# Engineering a minibinder against the toxin CcdB

CcdB is a bacterial toxin that poisons DNA gyrase. The site considered here combines loops, neighboring strands and one face of a helix.

Target sequence: MQYVVYRNIGNSAYPYLLDVQSDIIDMLNTRLMIPLFLKENFKGKVPIRLCPILTIEESDYIVMTHEMASIRVSMIGNEVIDVTSHRKQIKDALDFLIDGF

Starting design, a helical minibinder of 90 residues: SREEEIDRLVRAMVKLAFAIFSARREGSKRDAFLYRQEIAGAASQLLGEEAGQEIKDLLASDEDAFELLREGLRRASPAAYEAYERIMSE

Modelled complex:
């Protein structure tokens, strides 16, 4: 579901996936997902407007907007939290990715 | 069946082409970009990843999304193209 964070079933550096798939289509075997990266493990610098911060299960994660990908639904785990309250921030990050500043 | 899958996925792609058209009229490059990724997902599921990527690349143009989708399906699959023509004539 759009603006919901799910567990990433794969054993990857990205424990969570943020769903940005529209409501137009619900029958695909993939969904558009933005991976979340643990902030304390991040080396370097990304613009906060491109990569906003979400708190997931009491830790801060970077929304890696530029790493958005189509993810097979079989790799998408259980729902963790609905982040619709951050919709504007997430949309602004997507705008920044596409339009630049 | 394969015929039902073709019909369902081509209908989804037509809805997404309309969404791209509307997003571009409203000036939302974000929405047009996301809808293009979603069409690529539908095309990949139906026709394979290469066809999905080619259709996504065609739709990067700001030309008529319906004509670009039509051309992409025509290139990739006679069956998908025939379904597109039938659906658009409804």
């Amino acid at each position: 579901m759009q603006y919901v964070v799910y567990r990433n079933i794969g054993n990857s550096a990205y424990p969570y996936l943020l769903d940005v798939q529209s409501d137009i289509i619900d029958m695909l075997n993939t969904r558009l997902m933005i991976p979340l990266f643990l902030k304390e493990n991040f080396k370097g610098k990304v613009p906060i407007r491109l990569c906003p911060i979400l708190t997931i299960e009491e830790s801060d994660y970077i929304v890696m907007t530029h790493e958005m990908a189509s993810i097979r639904v079989s790799m998408i785990g259980n729902e963790v939290i609905d982040v619709t309250s951050h919709r504007k921030q997430i949309k602004d990050a997507l705008d920044f990715l596409i339009d630049g500043f | 069946s394969r015929e039902e899958e073709i019909d369902r996925l081509v209908r989804a792609m037509v809805k997404l082409a309309f969404a791209i058209f509307s997003a571009r009229r409203e000036g939302s490059k974000r929405d047009a970009f996301l809808y293009r990724q979603e069409i690529a997902g539908a095309a990949s599921q139906l026709l394979g990843e290469e066809a999905g990527q080619e259709i996504k690349d065609l739709l990067a143009s700001d030309e008529d999304a319906f004509e670009l989708l039509r051309e992409g399906l025509r290139r990739a699959s006679p069956a998908a193209y025939e379904a597109y023509e039938r659906i658009m004539s409804e």

Every structure and binding outcome below comes from computation, not from experiment. Each trial alters the best design so far, called the incumbent, and substitutions carry forward only when they improve on it. Residues belong to the binder unless assigned to the target.

## Trial 1: E54->R

E54, in helix 3, makes no steady contact with the target. The E54->R change seems to hurt predicted binding. The variant has no reliable docking arrangement, a loss the contacts do not explain.

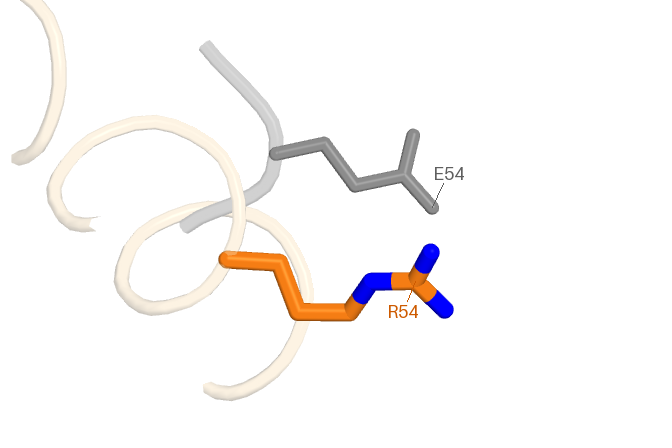
E54->R is overlaid on the earlier pose, old side chain gray and new orange, with no target residue (blue in other close-ups) near enough to draw. The close-ups each come from a single predicted structure, whose polar contacts are dashed; the discussion ignores those that don't recur across predictions.

## Trial 2: R8->F/K29->R

R8 in helix 1 grazes target M27, while K29 in helix 2 grazes target I98 and D99. Once R8->F/K29->R is in the sequence, predicted affinity is higher, and both substitutions carry forward. F8 remains peripheral, but R29 forms a salt bridge with target D99. F33, L34 and A42 gain contacts with target M68, L94 and L28, respectively. The bridge may settle helix 2, although neither substitution is tested alone.

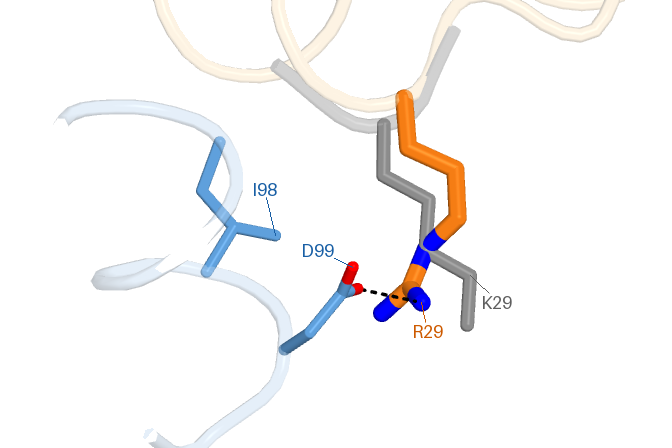
K29->R appears beside target I98 and D99.

## Trial 3: E38->D

E38 in helix 2 lies against target Q21 and hydrogen bonds to the backbone and side chain of target S22. Of the incumbent and the E38->D variant, the better predicted binder is the incumbent, by far. No dependable complex emerges. Aspartate keeps the charge but is a carbon shorter, probably too short for those bonds.

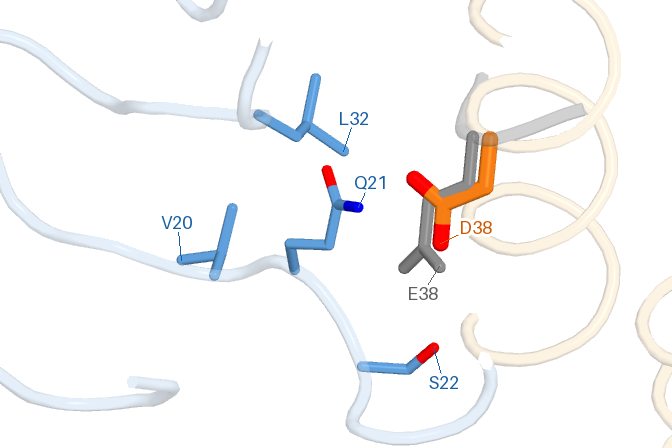
E38->D is overlaid on the earlier pose near target V20, Q21, S22 and L32.

## Trial 4: F8->Y

F8 only brushes target D26 and M27. Modelled engagement by the F8->Y variant persists essentially unchanged, so F8 stays. Tyrosine rests against target I25 and M27, while A42 loses target L28, perhaps offsetting the gain.

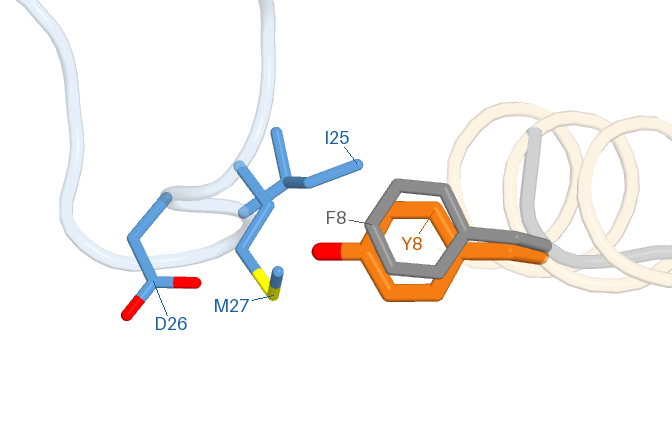
F8->Y appears with target I25, D26 and M27.

## Trial 5: Q37->L/Q45->E

In helix 2, Q37 contacts target L32 and Q45 hydrogen bonds to the backbone of target N29. Variant Q37->L/Q45->E behaves as a severely compromised binder in the prediction. It finds no convincing placement. Charged glutamate cannot donate a hydrogen bond as glutamine can, which may matter, but either substitution could be responsible.

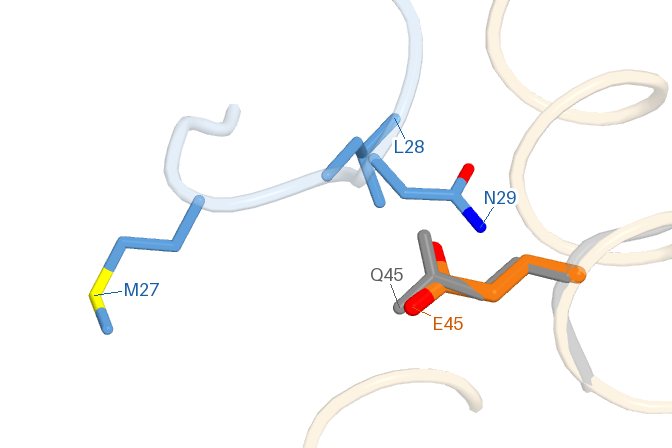
Q45->E is overlaid on the earlier pose near target M27, L28 and N29.

## Trial 6: L34->I

L34 in helix 2 sits against target M68 and L94. The L34->I change seems to do little to predicted binding and is not retained. Isoleucine keeps those contacts and adds target L32, while A12 loses target I25. This hydrophobic patch apparently accepts either isomer.

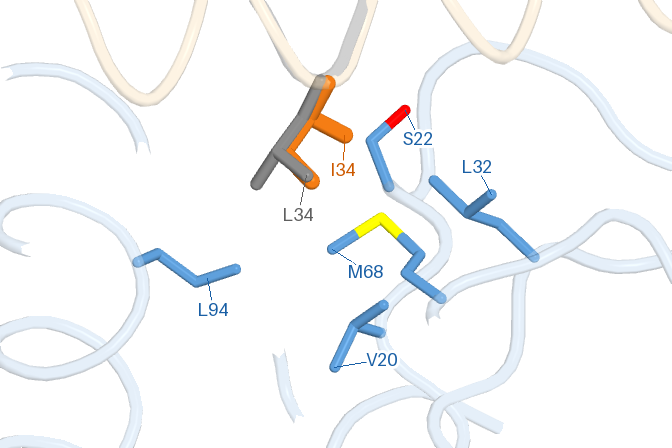
L34->I appears among target V20, S22, L32, M68 and L94.

## Trial 7: G41->F

G41 in helix 2 scarcely reaches target T30. Once G41->F is in the sequence, expected affinity is far lower. The binder's placement becomes uncertain, plausibly because a broad, rigid ring cannot fit the space above the glycine.

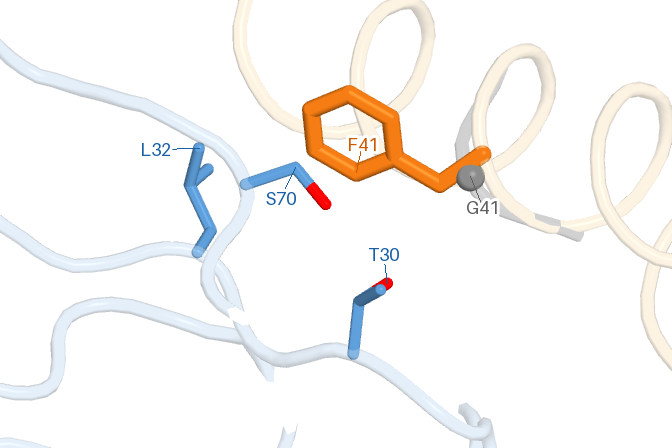
G41->F appears with target T30, L32 and S70.

## Trial 8: F8->E

F8 lies at the interface rim, skimming target D26 and M27. Of the incumbent and the F8->E variant, the better predicted binder is the variant, which becomes the incumbent. E8 merely grazes target M27, so contacts do not explain the gain. A polar residue may simply suit this edge.

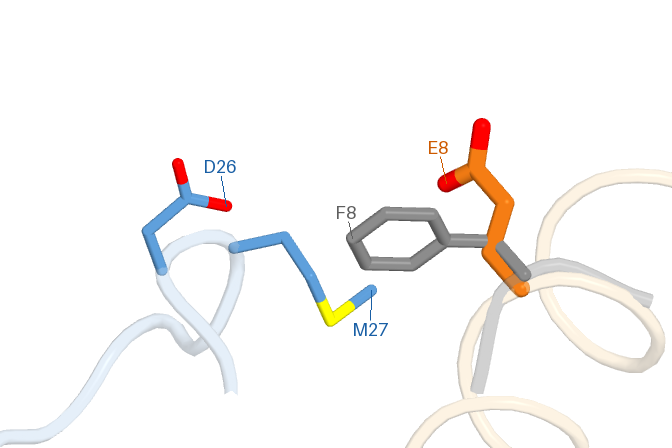
F8->E appears beside target D26 and M27.

## Trial 9: K15->Y/A42->S

K15 in helix 1 brushes target I24, and A42 in helix 2 contacts target L28. Modelled engagement by the K15->Y/A42->S variant wanes sharply. No trustworthy arrangement results. Tyrosine may crowd the target loop, or serine may suit the neighboring leucine poorly; the effects cannot be separated.

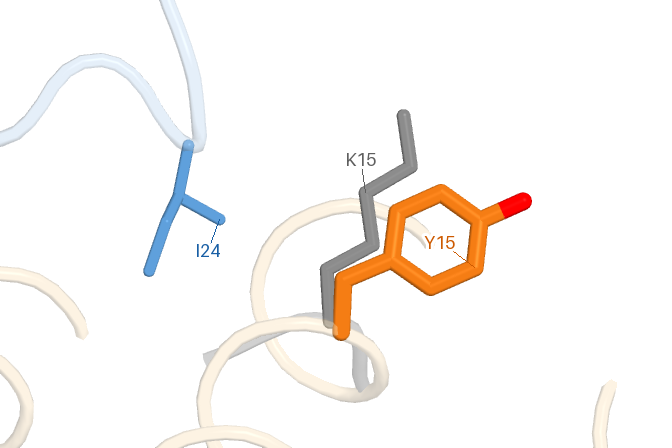
K15->Y is overlaid on the earlier pose near target I24.

## Trial 10: G41->M

Lacking a side chain, G41 makes only glancing contact with target L28 and T30. Variant G41->M behaves as an improved binder in the prediction and carries forward. Methionine nestles against target L28, T30, R31, L32 and S70. Its flexible, unbranched chain probably fills a space that phenylalanine cannot fit.

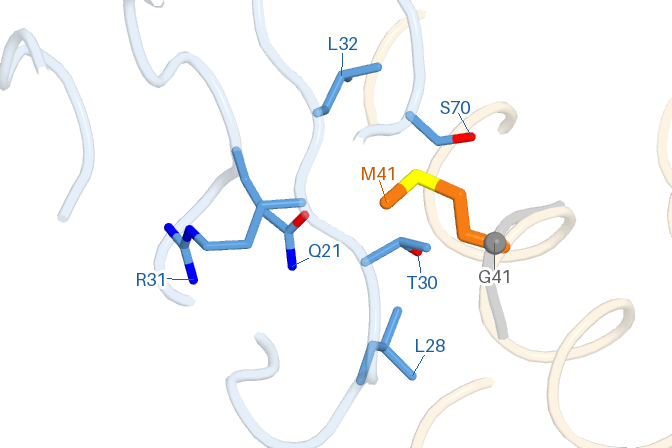
G41->M appears among target Q21, L28, T30, R31, L32 and S70.

## Trial 11: L16->R/R29->M

L16 in helix 1 covers target I24 and I25, while R29 pairs with target D99. The L16->R/R29->M change seems to hurt predicted binding greatly. Docking becomes unreliable. Placing charge against the isoleucines and removing the salt bridge are both plausible causes.

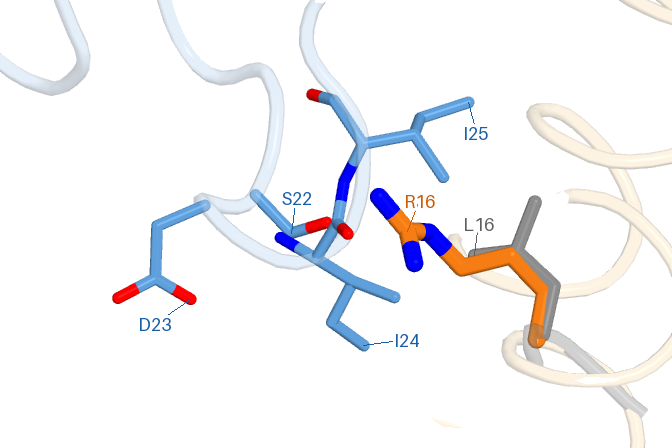
L16->R is overlaid on the earlier pose near target S22, D23, I24 and I25.

## Trial 12: A12->R/E38->T

A12 in helix 1 contacts target I25 and M27, and E38 hydrogen bonds to target S22. Once A12->R/E38->T is in the sequence, predicted affinity is much lower. Both new residues touch target I25, and T38 hydrogen bonds to target Q21, but the bonds to target S22 vanish. Positions 8 and 12 lose target M27, and L34 loses target L94. Shortening residue 38 echoes trial 3, though arginine's bulk may contribute.

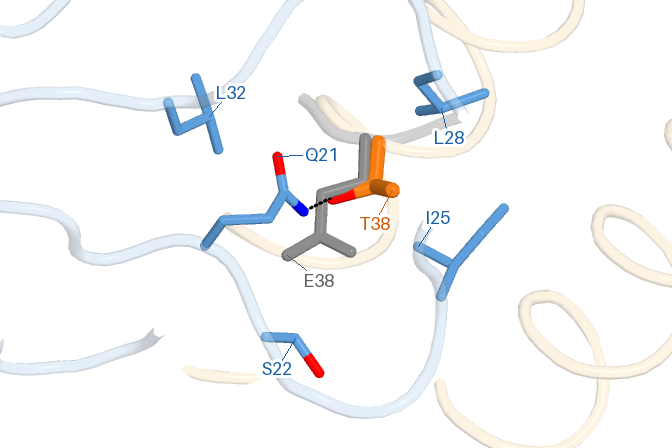
E38->T appears among target Q21, S22, I25, L28 and L32.

## Trial 13: A19->I

A19 in helix 1 lightly touches target I24. Of the incumbent and the A19->I variant, the incumbent is predicted to bind far better. The variant lacks a credible bound position. Isoleucine branches next to the backbone and may be unable to bend away from the target loop.

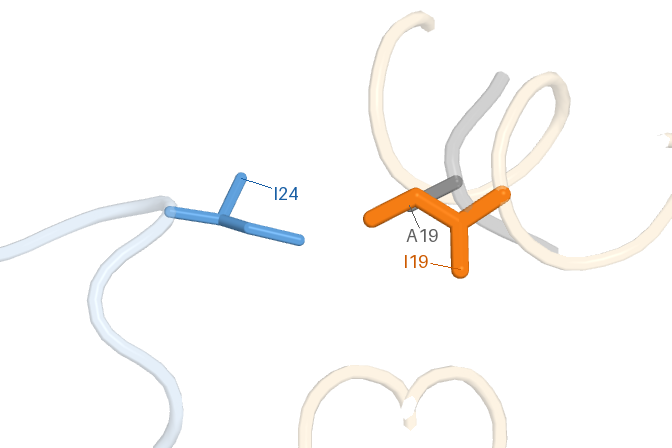
A19->I is overlaid on the earlier pose near target I24.

## Trial 14: Q37->L/E38->R

Q37 leans on target L32, while E38 meets target Q21 and S22. Computed engagement by the Q37->L/E38->R variant wanes steeply. No well-defined complex remains. Arginine cannot accept glutamate's hydrogen bonds, a likely cost, but Q37->L also features in trial 5 and may share the blame.

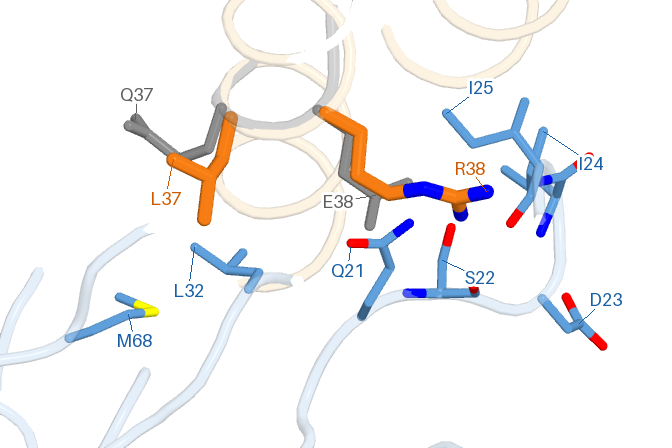
Q37->L/E38->R is overlaid on the earlier pose near target Q21 through I25, L32 and M68.

## Trial 15: R29->V/L34->D

R29 bridges to target D99, and L34 contacts target M68 and L94. Variant R29->V/L34->D behaves as a much weaker binder in the prediction. Its position on the target is unresolved. Valine cannot form the bridge, and aspartate brings charge to a hydrophobic patch; either could explain the decline.

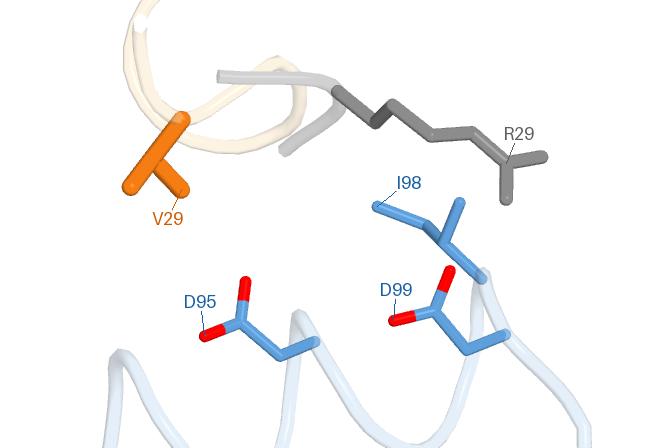
R29->V is overlaid on the earlier pose near target D95, I98 and D99.

## Trial 16: R30->A/M41->F

R30 in helix 2 forms a salt bridge with target D95 and lies along target L94, I98 and the similarly charged K91. M41 sits among target L28, T30, R31, L32 and S70. The R30->A/M41->F change seems to hurt predicted binding severely. No reliable placement survives. Alanine gives up the bridge and phenylalanine may repeat the misfit suspected in trial 7, but their shares are unknown.

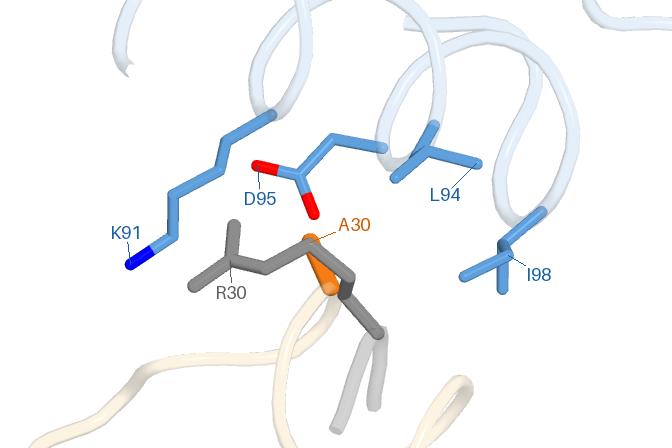
R30->A appears with target K91, L94, D95 and I98.

## Trial 17: A19->R

A19 sits just within reach of target I24. Once A19->R is in the sequence, expected affinity is about the same, so alanine stays. Arginine lies against target I24, while A42 loses target L28. Its tolerance suggests that isoleucine's difficulty here is shape rather than size.

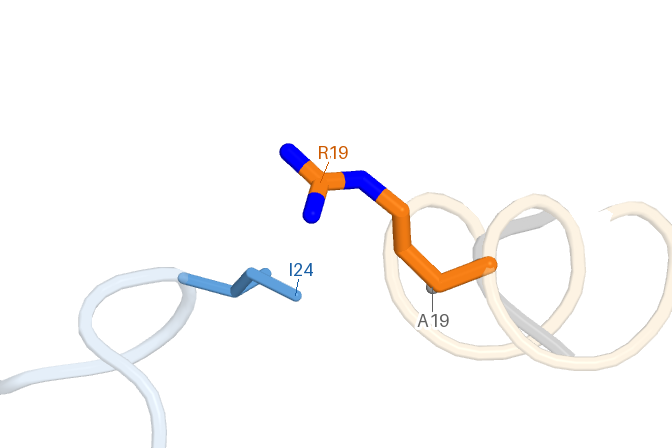
A19->R appears beside target I24.

## Trial 18: L34->I/R75->E

L34 contacts target M68 and L94, whereas R75 in helix 4 has no lasting target contact. Of the incumbent and the L34->I/R75->E variant, the better predicted binder is the variant, and both substitutions are kept. I34 trades target L94 for target L32, and E75 stays off the interface. E38 gains target I25, while E8 and A42 lose target M27 and L28, respectively. L34->I alone is neutral on an earlier incumbent, which hints at a role for E75 or the combination, but the contacts offer no clear explanation.

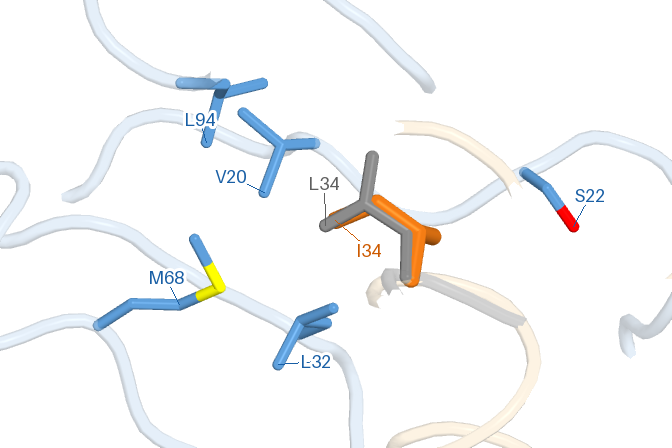
L34->I appears with target V20, S22, L32, M68 and L94.

## What CcdB wants from a binder

The best design carries R8->E/K29->R/L34->I/G41->M/R75->E. It is predicted to bind far better than the starting design, with a confidently modelled interface.

Final sequence: SREEEIDELVRAMVKLAFAIFSARREGSRRDAFIYRQEIAMAASQLLGEEAGQEIKDLLASDEDAFELLREGLREASPAAYEAYERIMSE

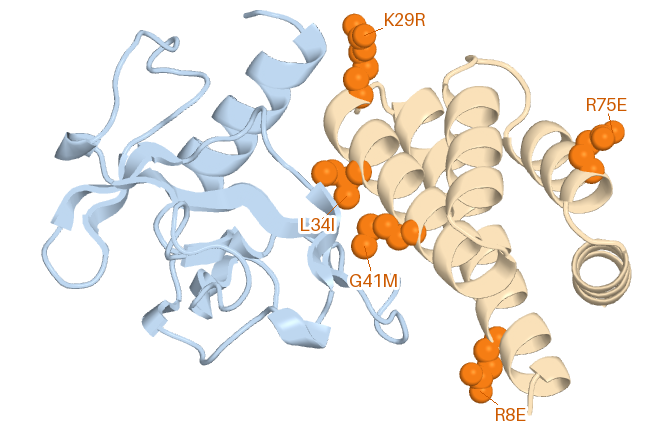
The final complex shows the target in pale blue, the binder in pale orange and the substituted side chains as orange spheres.

The predictions favor an interface carried mainly by helix 2. Glutamate at 38 has the reach to hydrogen bond with target S22, and flexible methionine at 41 fits against the target strands. Arginines at 29 and 30 pair with target D99 and D95. F33 and leucine or isoleucine at 34 cover the hydrophobic surface around target M68, while Q37 meets target L32 and Q45 bonds to the backbone of target N29. From helix 1, nonpolar L9, A12 and L16 cover the patch formed by target I24, I25 and M27, and glutamate is preferred to phenylalanine at peripheral position 8.

The predictions argue most directly against shortening residue 38, or placing phenylalanine at 41, isoleucine at 19 or arginine at 54. Paired substitutions suggest, less certainly, avoiding charge at 16 and 34 and preserving the salt bridges and the glutamines at 37 and 45.